# Mutating an antibody Fv against SdpR

The target was the bacterial transcriptional repressor SdpR.

Target sequence: MNMDNDLIFKALADKSRRTLLDALCARNGQNLNELCEHLSMSRQAVMKHLHILEDANLVVVHWEGREKLHYLNPVPLQETFGRWIAKYERNRLLALDNLKNILEHDKSSSSPKKRK

Starting Fv, numbered sequentially along each chain: VH: QVQLVESGGGVVRPGRSLRLSCAASGFTLSDYLMNWVRQAPGKGLEWVAYIGNISGRIYYRDSVKGRFTISRDDSKNTLYLQMNSLRTEDTAVYYCARLGKVIGRRGDPLSVMDVWGLGTTVTVSS VL: DIVMTQSPLSLSVTPGEPASISCRSSQSLLNDYGYTLLDWYLQKPGHSPQLLIYLVSNRASGVPDRFSGSGSGTEYTLKISRVEAEDVGVYYCMQDVSKPKTFGQGTKLEIK

A model of the two together, with the target as the first chain:
Amino acid sequence: MNMDNDLIFKALADKSRRTLLDALCARNGQNLNELCEHLSMSRQAVMKHLHILEDANLVVVHWEGREKLHYLNPVPLQETFGRWIAKYERNRLLALDNLKNILEHDKSSSSPKKRK
Amino acid sequence: QVQLVESGGGVVRPGRSLRLSCAASGFTLSDYLMNWVRQAPGKGLEWVAYIGNISGRIYYRDSVKGRFTISRDDSKNTLYLQMNSLRTEDTAVYYCARLGKVIGRRGDPLSVMDVWGLGTTVTVSS
Amino acid sequence: DIVMTQSPLSLSVTPGEPASISCRSSQSLLNDYGYTLLDWYLQKPGHSPQLLIYLVSNRASGVPDRFSGSGSGTEYTLKISRVEAEDVGVYYCMQDVSKPKTFGQGTKLEIK
Repeated sequence: MNMDNDLIFKALADKSRRTLLDALCARNGQNLNELCEHLSMSRQAVMKHLHILEDANLVVVHWEGREKLHYLNPVPLQETFGRWIAKYERNRLLALDNLKNILEHDKSSSSPKKRK
Repeated sequence: QVQLVESGGGVVRPGRSLRLSCAASGFTLSDYLMNWVRQAPGKGLEWVAYIGNISGRIYYRDSVKGRFTISRDDSKNTLYLQMNSLRTEDTAVYYCARLGKVIGRRGDPLSVMDVWGLGTTVTVSS
Repeated sequence: DIVMTQSPLSLSVTPGEPASISCRSSQSLLNDYGYTLLDWYLQKPGHSPQLLIYLVSNRASGVPDRFSGSGSGTEYTLKISRVEAEDVGVYYCMQDVSKPKTFGQGTKLEIK
């Protein structure tokens, strides 16, 4: 297990936190005031949401001067969803490959040369 | 042996332009946030402009916004202030200042204006 | 803009005696993360400014321990326990909680 998937899923299970991630995707490096513009809640509530995103490593912070700037970190998303998508796609690809083998085998064994 | 040296000041008429340079030595300019601060004759200090390093953020005081442009050239280790449409109230000694790194009480990396240049004098008069 | 008001604007001190400079802000200098963003600078005659105290009470490198800073909210104080001849100059407080960064008017310290 590369990361705690529960933290990532819990962090993503909130509309406000997804709004914050979308805002950072559109423009990275925002401070608290700028992030508050995307939500209709108190500054303290936005800070709490940002803390949850930081704990999930979906947001990383960089202090620039005396401002805390927030950046989207897509790595946990890529690792979590990429691995899970690949797992499910592998099963589908194996099923499709089995079907293809059946159809090719039936064609070669049951395909009489005809006349026309 | 960290040092900042400003140049490019002079005497000009209102409406003209000047470009100030701030040459850094003893450190890599691109690793630091930078300010310009000015001081009118016989007056106090007045912050003018800020340039970030990673974020690309630039801030100006309102009275110079649209007329002044802060920039840096990392290959020359030099900070610039392009001053257009100069006014008599822009008359001042101009300092560049480096934002050095300190650790706050809770471990947060913060910054302070720890190194100031020698200053260059700009006089705008008719 | 946050207005910074210093008092006194001028101070004449006998060497060896204490000095105290006040700085008042038009609003709190506490940021969202629990830091109070108030710094002090000294500009000695003929020189550029130098950092003296940062974040209310922390001495910058090379600053003697006779300098101390205190305060919270909107009221801040710089104290010099025993003034020396080298302390002559103009002292500025500065806030950095919001842009534009703003300085007090300065307090000129002279030796009697």

All structures and binding outcomes below were predicted by computer, not measured.

## Trial 1

The predicted effect of heavy S55T with light Y33R, L37R and D96L was a large reduction in binding relative to the starting design. No reliable complex emerged, leaving only the old contacts as clues.

Heavy Ser55 (CDR-H2) had hydrogen-bonded to target Glu64, and light Tyr33 (CDR-L1) had rested against target Met47, Trp63 and Lys68. Target Arg66 had touched light Leu37 (CDR-L1) and formed a salt bridge with light Asp96 (CDR-L3). Adding a positive charge beside that arginine while removing a negative one was plausibly costly.

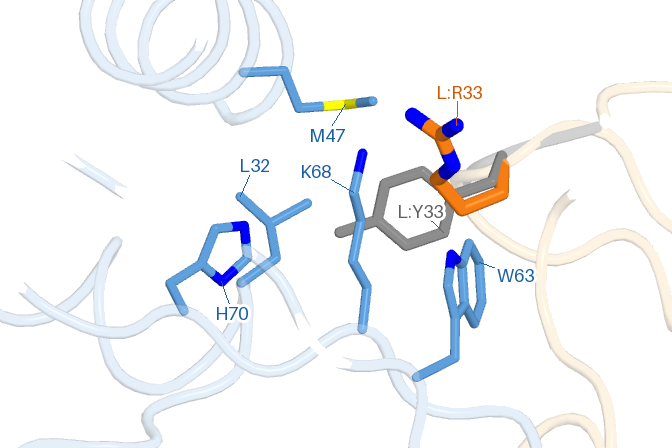
Light Y33R is overlaid on the earlier pose near target Met47, Trp63 and Lys68, with the old side chain gray, the new one orange and target residues blue. Only one of the repeated predictions is pictured each time, with dashes for its possible hydrogen bonds; some don't hold up in repeat predictions, and the text doesn't count them.

## Trial 2

Predicted binding under heavy G104V (CDR-H3) and light V97L (CDR-L3) was improved, and this variant became the running best. Neither position held a stable target contact before or after. Elsewhere, heavy Ser111 gained a backbone-to-backbone hydrogen bond with target Gly65, and light Tyr35 settled against target Trp63. The larger side chains may have helped indirectly by shaping their loops.

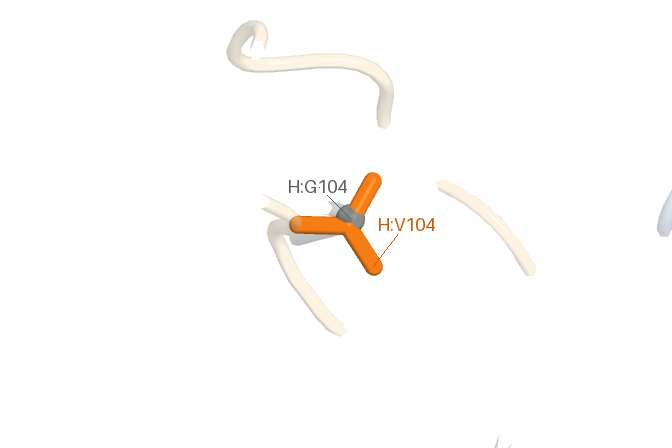
Heavy G104V is shown with no target residue near enough to draw.

## Trial 3

Heavy D108F and V112W (CDR-H3) with light D32I (CDR-L1) appeared to impair modelled binding severely, and the variant could not be placed with confidence. Heavy Asp108 had hydrogen-bonded to target Trp63, while heavy Val112 had only grazed target Arg66. Light Asp32 had paired with target Arg43 and lain against Leu32 and Met47. Hydrophobic replacements could not supply those polar bonds, and the tryptophan may have added crowding.

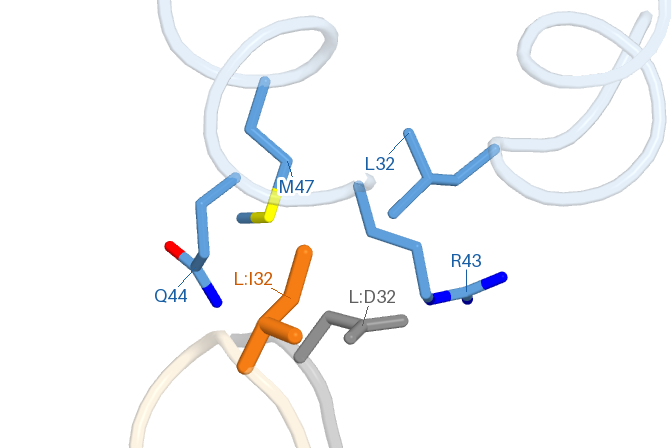
Light D32I is overlaid on the earlier pose near target Leu32, Arg43 and Met47.

## Trial 4

For heavy L33S (CDR-H1), heavy N53D (CDR-H2) and light S98G (CDR-L3), predicted affinity was classed as improved, and all three joined the running best. Heavy Asp53 kept the backbone hydrogen bond to target Glu64, packed against it despite their like charges, and added a hydrogen bond to target His62. Heavy Ser33 only brushed Glu64, where leucine had packed, and light position 98 still had no lasting contact.

In CDR-H3, heavy Lys101 and Ser111 gained hydrogen bonds to the backbones of target Trp63 and Gly65, respectively. The added bonds probably outweighed the repulsion, although no single mutation could be credited.

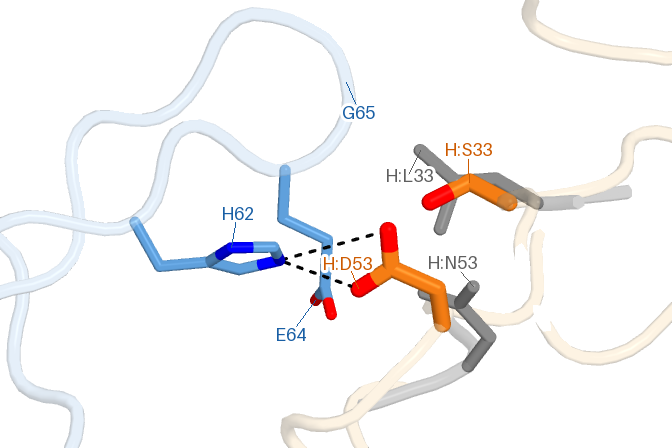
Heavy N53D and L33S are shown with target His62, Glu64 and Gly65.

## Trial 5

Our calculations indicated that heavy S33H, S55K and R57N strongly disfavored complex formation. Heavy Arg57 (CDR-H2) had formed salt bridges with target Glu34 and Glu67, bonded to the Gly29 backbone and leaned on Leu69. The shorter, neutral asparagine engaged target Glu64 instead.

Heavy Lys55 traded serine's bonds to Glu64 for contact with target Tyr71, and heavy Asp53 and Ile54 lost their backbone bonds to Glu64. New bonds from heavy His33 to the target backbone apparently could not offset this disruption of CDR-H2.

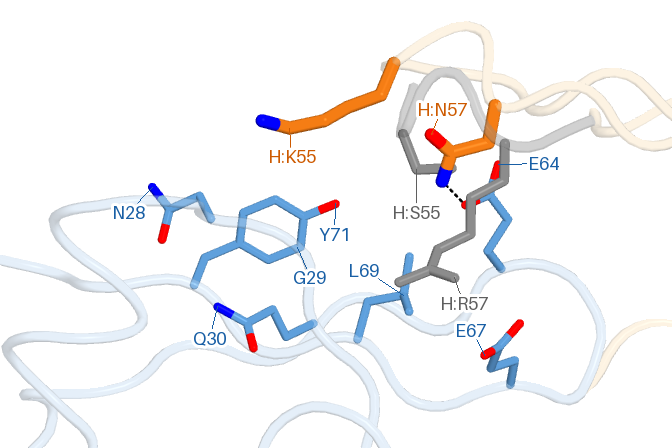
Heavy R57N and S55K are shown with target Gly29, Glu64, Glu67, Leu69 and Tyr71.

## Trial 6

The computed effect of heavy G52K, I54M and R57S (CDR-H2) with light Y35M (CDR-L1), judged against the running best, was a large reduction in binding. Heavy Lys52 gained salt bridges with target Glu64 and Glu67, and light Met35 packed against target Trp63. However, heavy Ser57 kept none of arginine's contacts, heavy Met54 lacked the backbone bond to Glu64, and heavy Tyr59 lost its bond to Glu67. New charge pairs seemed a poor exchange for that network.

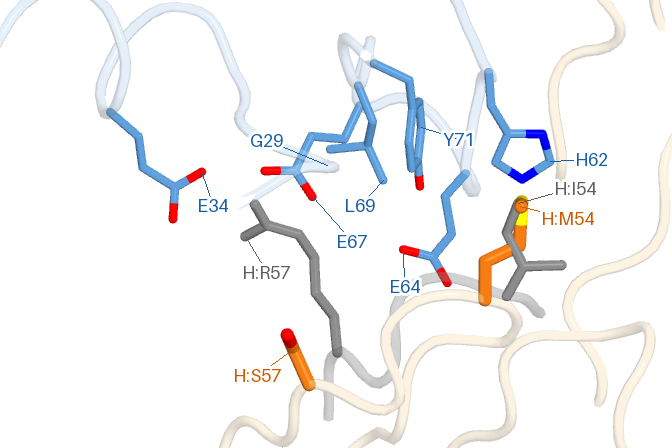
Heavy R57S and I54M are shown with target Glu34, His62, Glu64 and Glu67.

## Trial 7

Under light D39N (CDR-L1) and D96L, predicted binding was impaired. Both aspartates had formed salt bridges with target Arg66, whereas light Asn39 disengaged and light Leu96 scarcely reached it. The positive light Lys99 now sat against Arg66, and heavy Ser111 lost its backbone bonds to target Gly65 and Arg66. This suggested that the arginine needed an acidic partner.

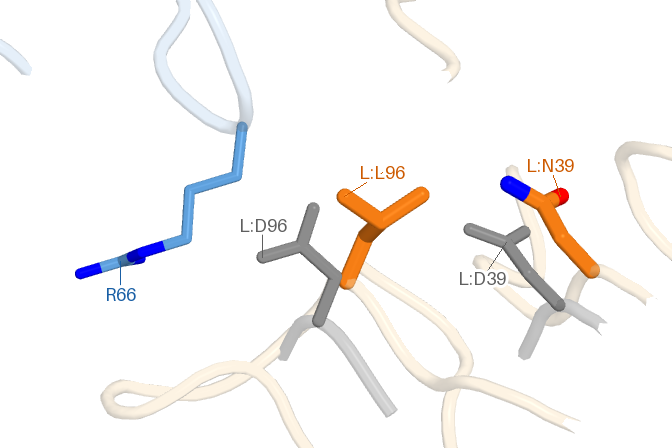
Light D96L and D39N are shown with target Arg66.

## Trial 8

Heavy Y50R (CDR-H2) with light Y33V appeared to weaken predicted binding greatly. Heavy Arg50 turned a marginal contact into a salt bridge with target Glu67. Light Val33 still touched target Trp63 and Lys68 but no longer reached Met47, and neighboring light Asp32 lost its hold on target Arg43 and Met47. The ring of light Tyr33 may have supported this patch, though heavy Arg50 could also have done harm.

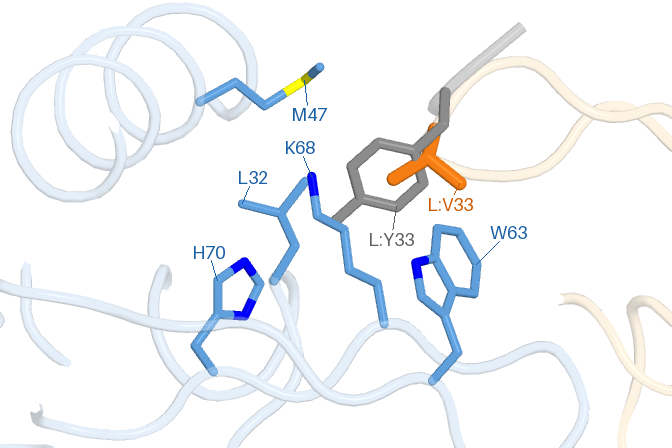
Light Y33V is shown with target Met47, Trp63 and Lys68.

## Trial 9

For heavy Y50K, D53R and R57N, predicted affinity was classed as compromised. Heavy Lys50 formed a salt bridge with target Glu64, but heavy Arg53 only skimmed His62 and Glu64. Heavy Asn57 gave up arginine's salt bridges for contact with Glu64 and a hydrogen bond to target Tyr71. Heavy Ile54 and Ser55 also lost their bonds to Glu64, which seemed better served by a fitted loop than by a nearby positive charge.

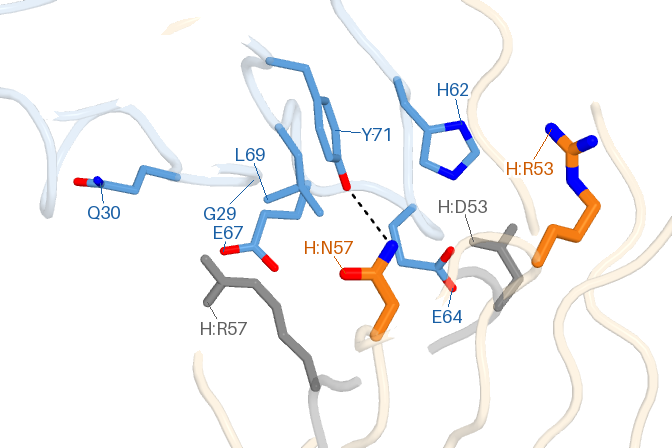
Heavy R57N and D53R are shown with target His62, Glu64, Glu67 and Tyr71.

## Trial 10

Our calculations indicated that heavy D53E and S111R disfavored complex formation. Heavy Glu53 made the same kinds of contact as aspartate. Heavy Arg111 kept its backbone bonds, but its side chain bonded to the backbone of target Trp63 rather than Gly65, and heavy Lys101 lost its own bond to Trp63. The arginine may have displaced the lysine, though the contacts did not clearly explain the decline.

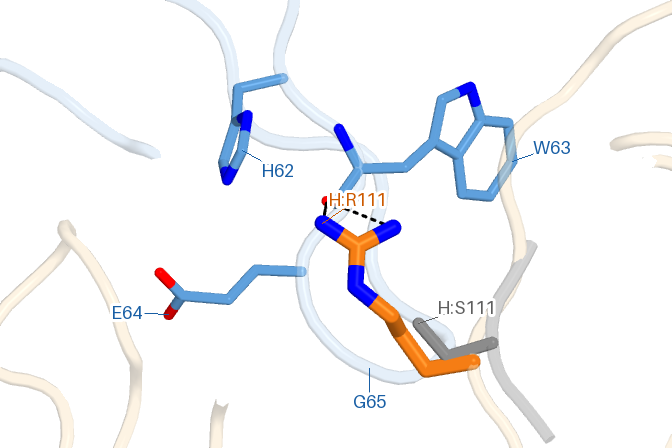
Heavy S111R is shown with target His62, Trp63, Glu64 and Gly65.

## Trial 11

The modelled effect of heavy R57N and K101E was a steep reduction in binding. Heavy Asn57 retained only glancing contacts, and heavy Glu101 could not donate lysine's hydrogen bond to the backbone of target Trp63. Heavy Tyr59 also lost its bond to target Glu67. Both mutations removed positive charge, which probably suited this glutamate-rich surface poorly.

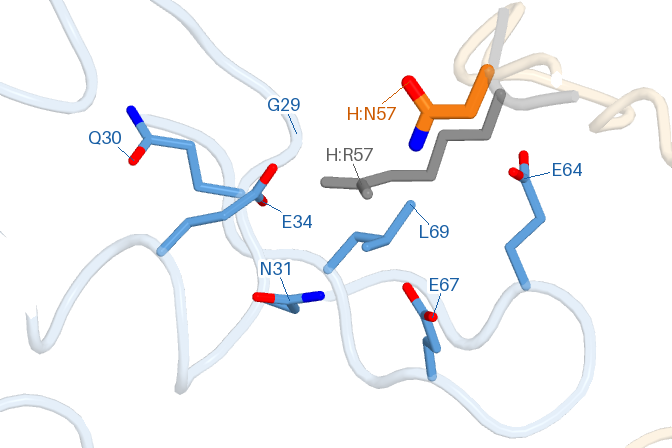
Heavy R57N is shown with target Gly29, Glu34, Glu64, Glu67 and Leu69.

## Trial 12

Predicted binding under heavy S33R and light D39L was severely impaired, and no trustworthy pose was found. Leucine could not reproduce the salt bridge from light Asp39 to target Arg66. Arginine may also have been too large for the place heavy Ser33 had occupied beside target Glu64 and Gly65.

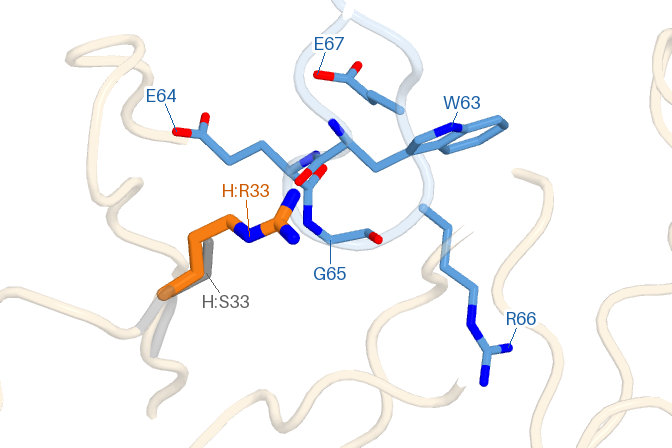
Heavy S33R is overlaid on the earlier pose near target Glu64, Gly65 and Arg66.

## Trial 13

Heavy S55R and R57K with light L37D appeared to impair computed binding. Heavy Arg55 took over the former contacts of heavy Arg57 with target Gly29, Glu34, Glu67 and Leu69 and also paired with Glu64, while heavy Lys57 hardly met the target. Light Asp37 added a salt bridge to target Arg66. Against these gains, heavy Asp53 lost its bond to target His62 and its packing on Glu64, so relocating the arginine may have distorted CDR-H2.

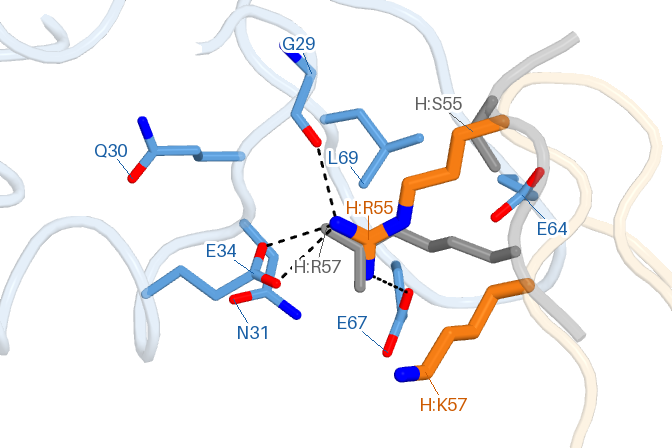
Heavy S55R and R57K are shown with target Glu34, Glu64, Glu67 and Leu69.

## Trial 14

For heavy S33H, S55K and D108I, predicted affinity was classed as badly compromised. Heavy His33 bonded to the backbone of target Gly65, and heavy Ile108 still lay against Trp63. Heavy Lys55, however, lost stable contact, and heavy Asp53 let go of target His62 and Glu64. As in trial 5, a variant carrying S33H and S55K loosened the usual CDR-H2 grip on Glu64, but neither mutation was tested alone.

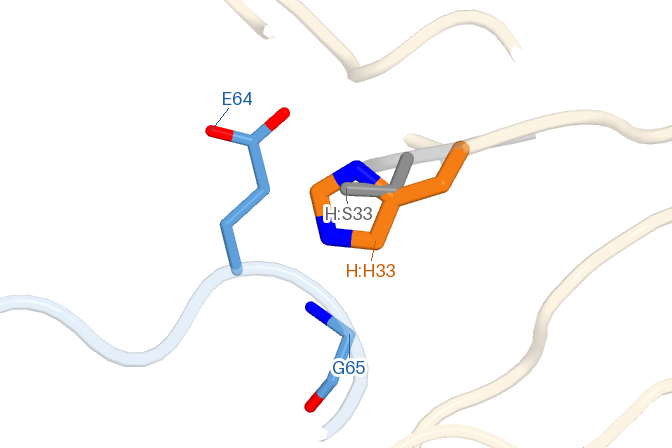
Heavy S33H is shown with target Glu64 and Gly65.

## Trial 15

Our calculations indicated that heavy R57Y and L110K with light Y35M strongly disfavored complex formation, and the binding geometry remained uncertain. Tyrosine lacked the charge behind the salt bridges of heavy Arg57. Heavy Leu110 (CDR-H3) had made a hydrophobic contact with target Trp63, which lysine may have served less well.

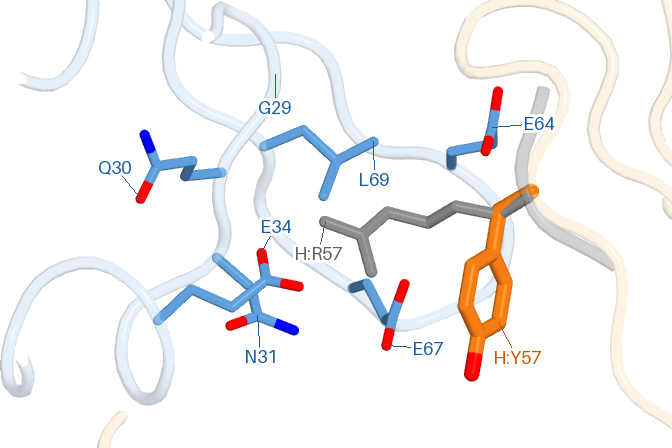
Heavy R57Y is overlaid on the earlier pose near target Glu34, Glu67 and Leu69.

## Trial 16

The predicted effect of heavy R106N (CDR-H3) with light V56A (CDR-L2), P100S and K101R (both CDR-L3) was an improvement in binding over the running best from trial 4. All four were kept.

None of these positions engaged the target steadily before or after. Light Tyr35 regained the packing on target Trp63 that it had lost in trial 4. Meanwhile, the salt bridges from light Asp96 to target Arg66 and from light Lys99 to target Glu67 disappeared, as did the side-chain bond from heavy Ser111 to target Gly65. The contacts did not account for the gain, which may have come from loop shape.

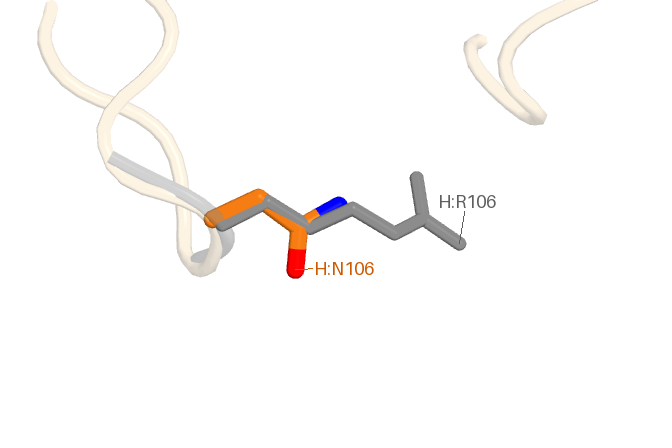
Heavy R106N is shown with no target residue near enough to draw.

## The overall best design

The design from trial 16 was predicted to bind far better than the start. It carried heavy L33S, N53D, G104V and R106N with light V56A, V97L, S98G, P100S and K101R.

Final sequence: VH: QVQLVESGGGVVRPGRSLRLSCAASGFTLSDYSMNWVRQAPGKGLEWVAYIGDISGRIYYRDSVKGRFTISRDDSKNTLYLQMNSLRTEDTAVYYCARLGKVIVRNGDPLSVMDVWGLGTTVTVSS VL: DIVMTQSPLSLSVTPGEPASISCRSSQSLLNDYGYTLLDWYLQKPGHSPQLLIYLASNRASGVPDRFSGSGSGTEYTLKISRVEAEDVGVYYCMQDLGKSRTFGQGTKLEIK

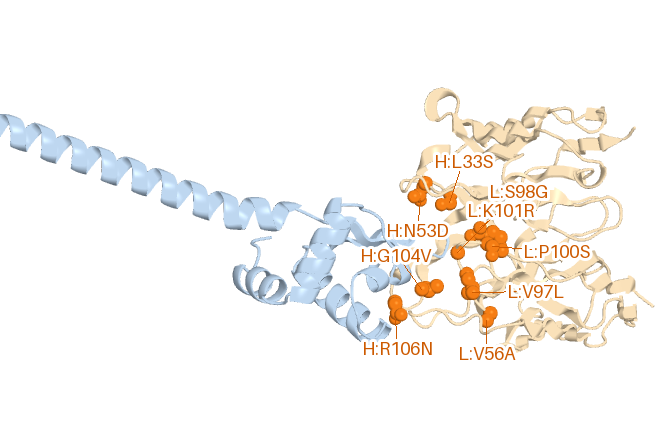
The final complex is shown with the target pale blue, the binder pale orange and side chains that differ from the start as orange spheres.

## What SdpR wants from a binder

The predictions favored a close fit around target His62 through Leu69. In CDR-H2, that meant heavy Asp53, Ile54 and a small, polar Ser55 holding target Glu64, largely through backbone bonds, with the first two also meeting His62. Heavy Arg57 supplied a long, positive side chain for target Glu34 and Glu67, and heavy Tyr59 added a hydrogen bond to Glu67. Every variant replacing heavy Ser55 or Arg57 fared worse, though always alongside other mutations.

Around target Trp63, the favored design placed heavy Pro109 and Leu110 and the aromatic light Tyr33 and Tyr35, with hydrogen bonds from heavy Lys101 and Asp108. A small heavy Ser111 sat against target Gly65. Acidic light Asp32 and Asp39 met target Arg43 and Arg66, respectively, whereas the salt bridge from light Asp96 seemed dispensable.

The predictions disfavored variants that removed those light-chain acids, shrank light Tyr33, or put histidine or arginine at heavy position 33. They also disfavored gaining salt bridges at the expense of established hydrogen bonds. They favored keeping the central contacts while varying nearby loop positions that touched the target little or not at all.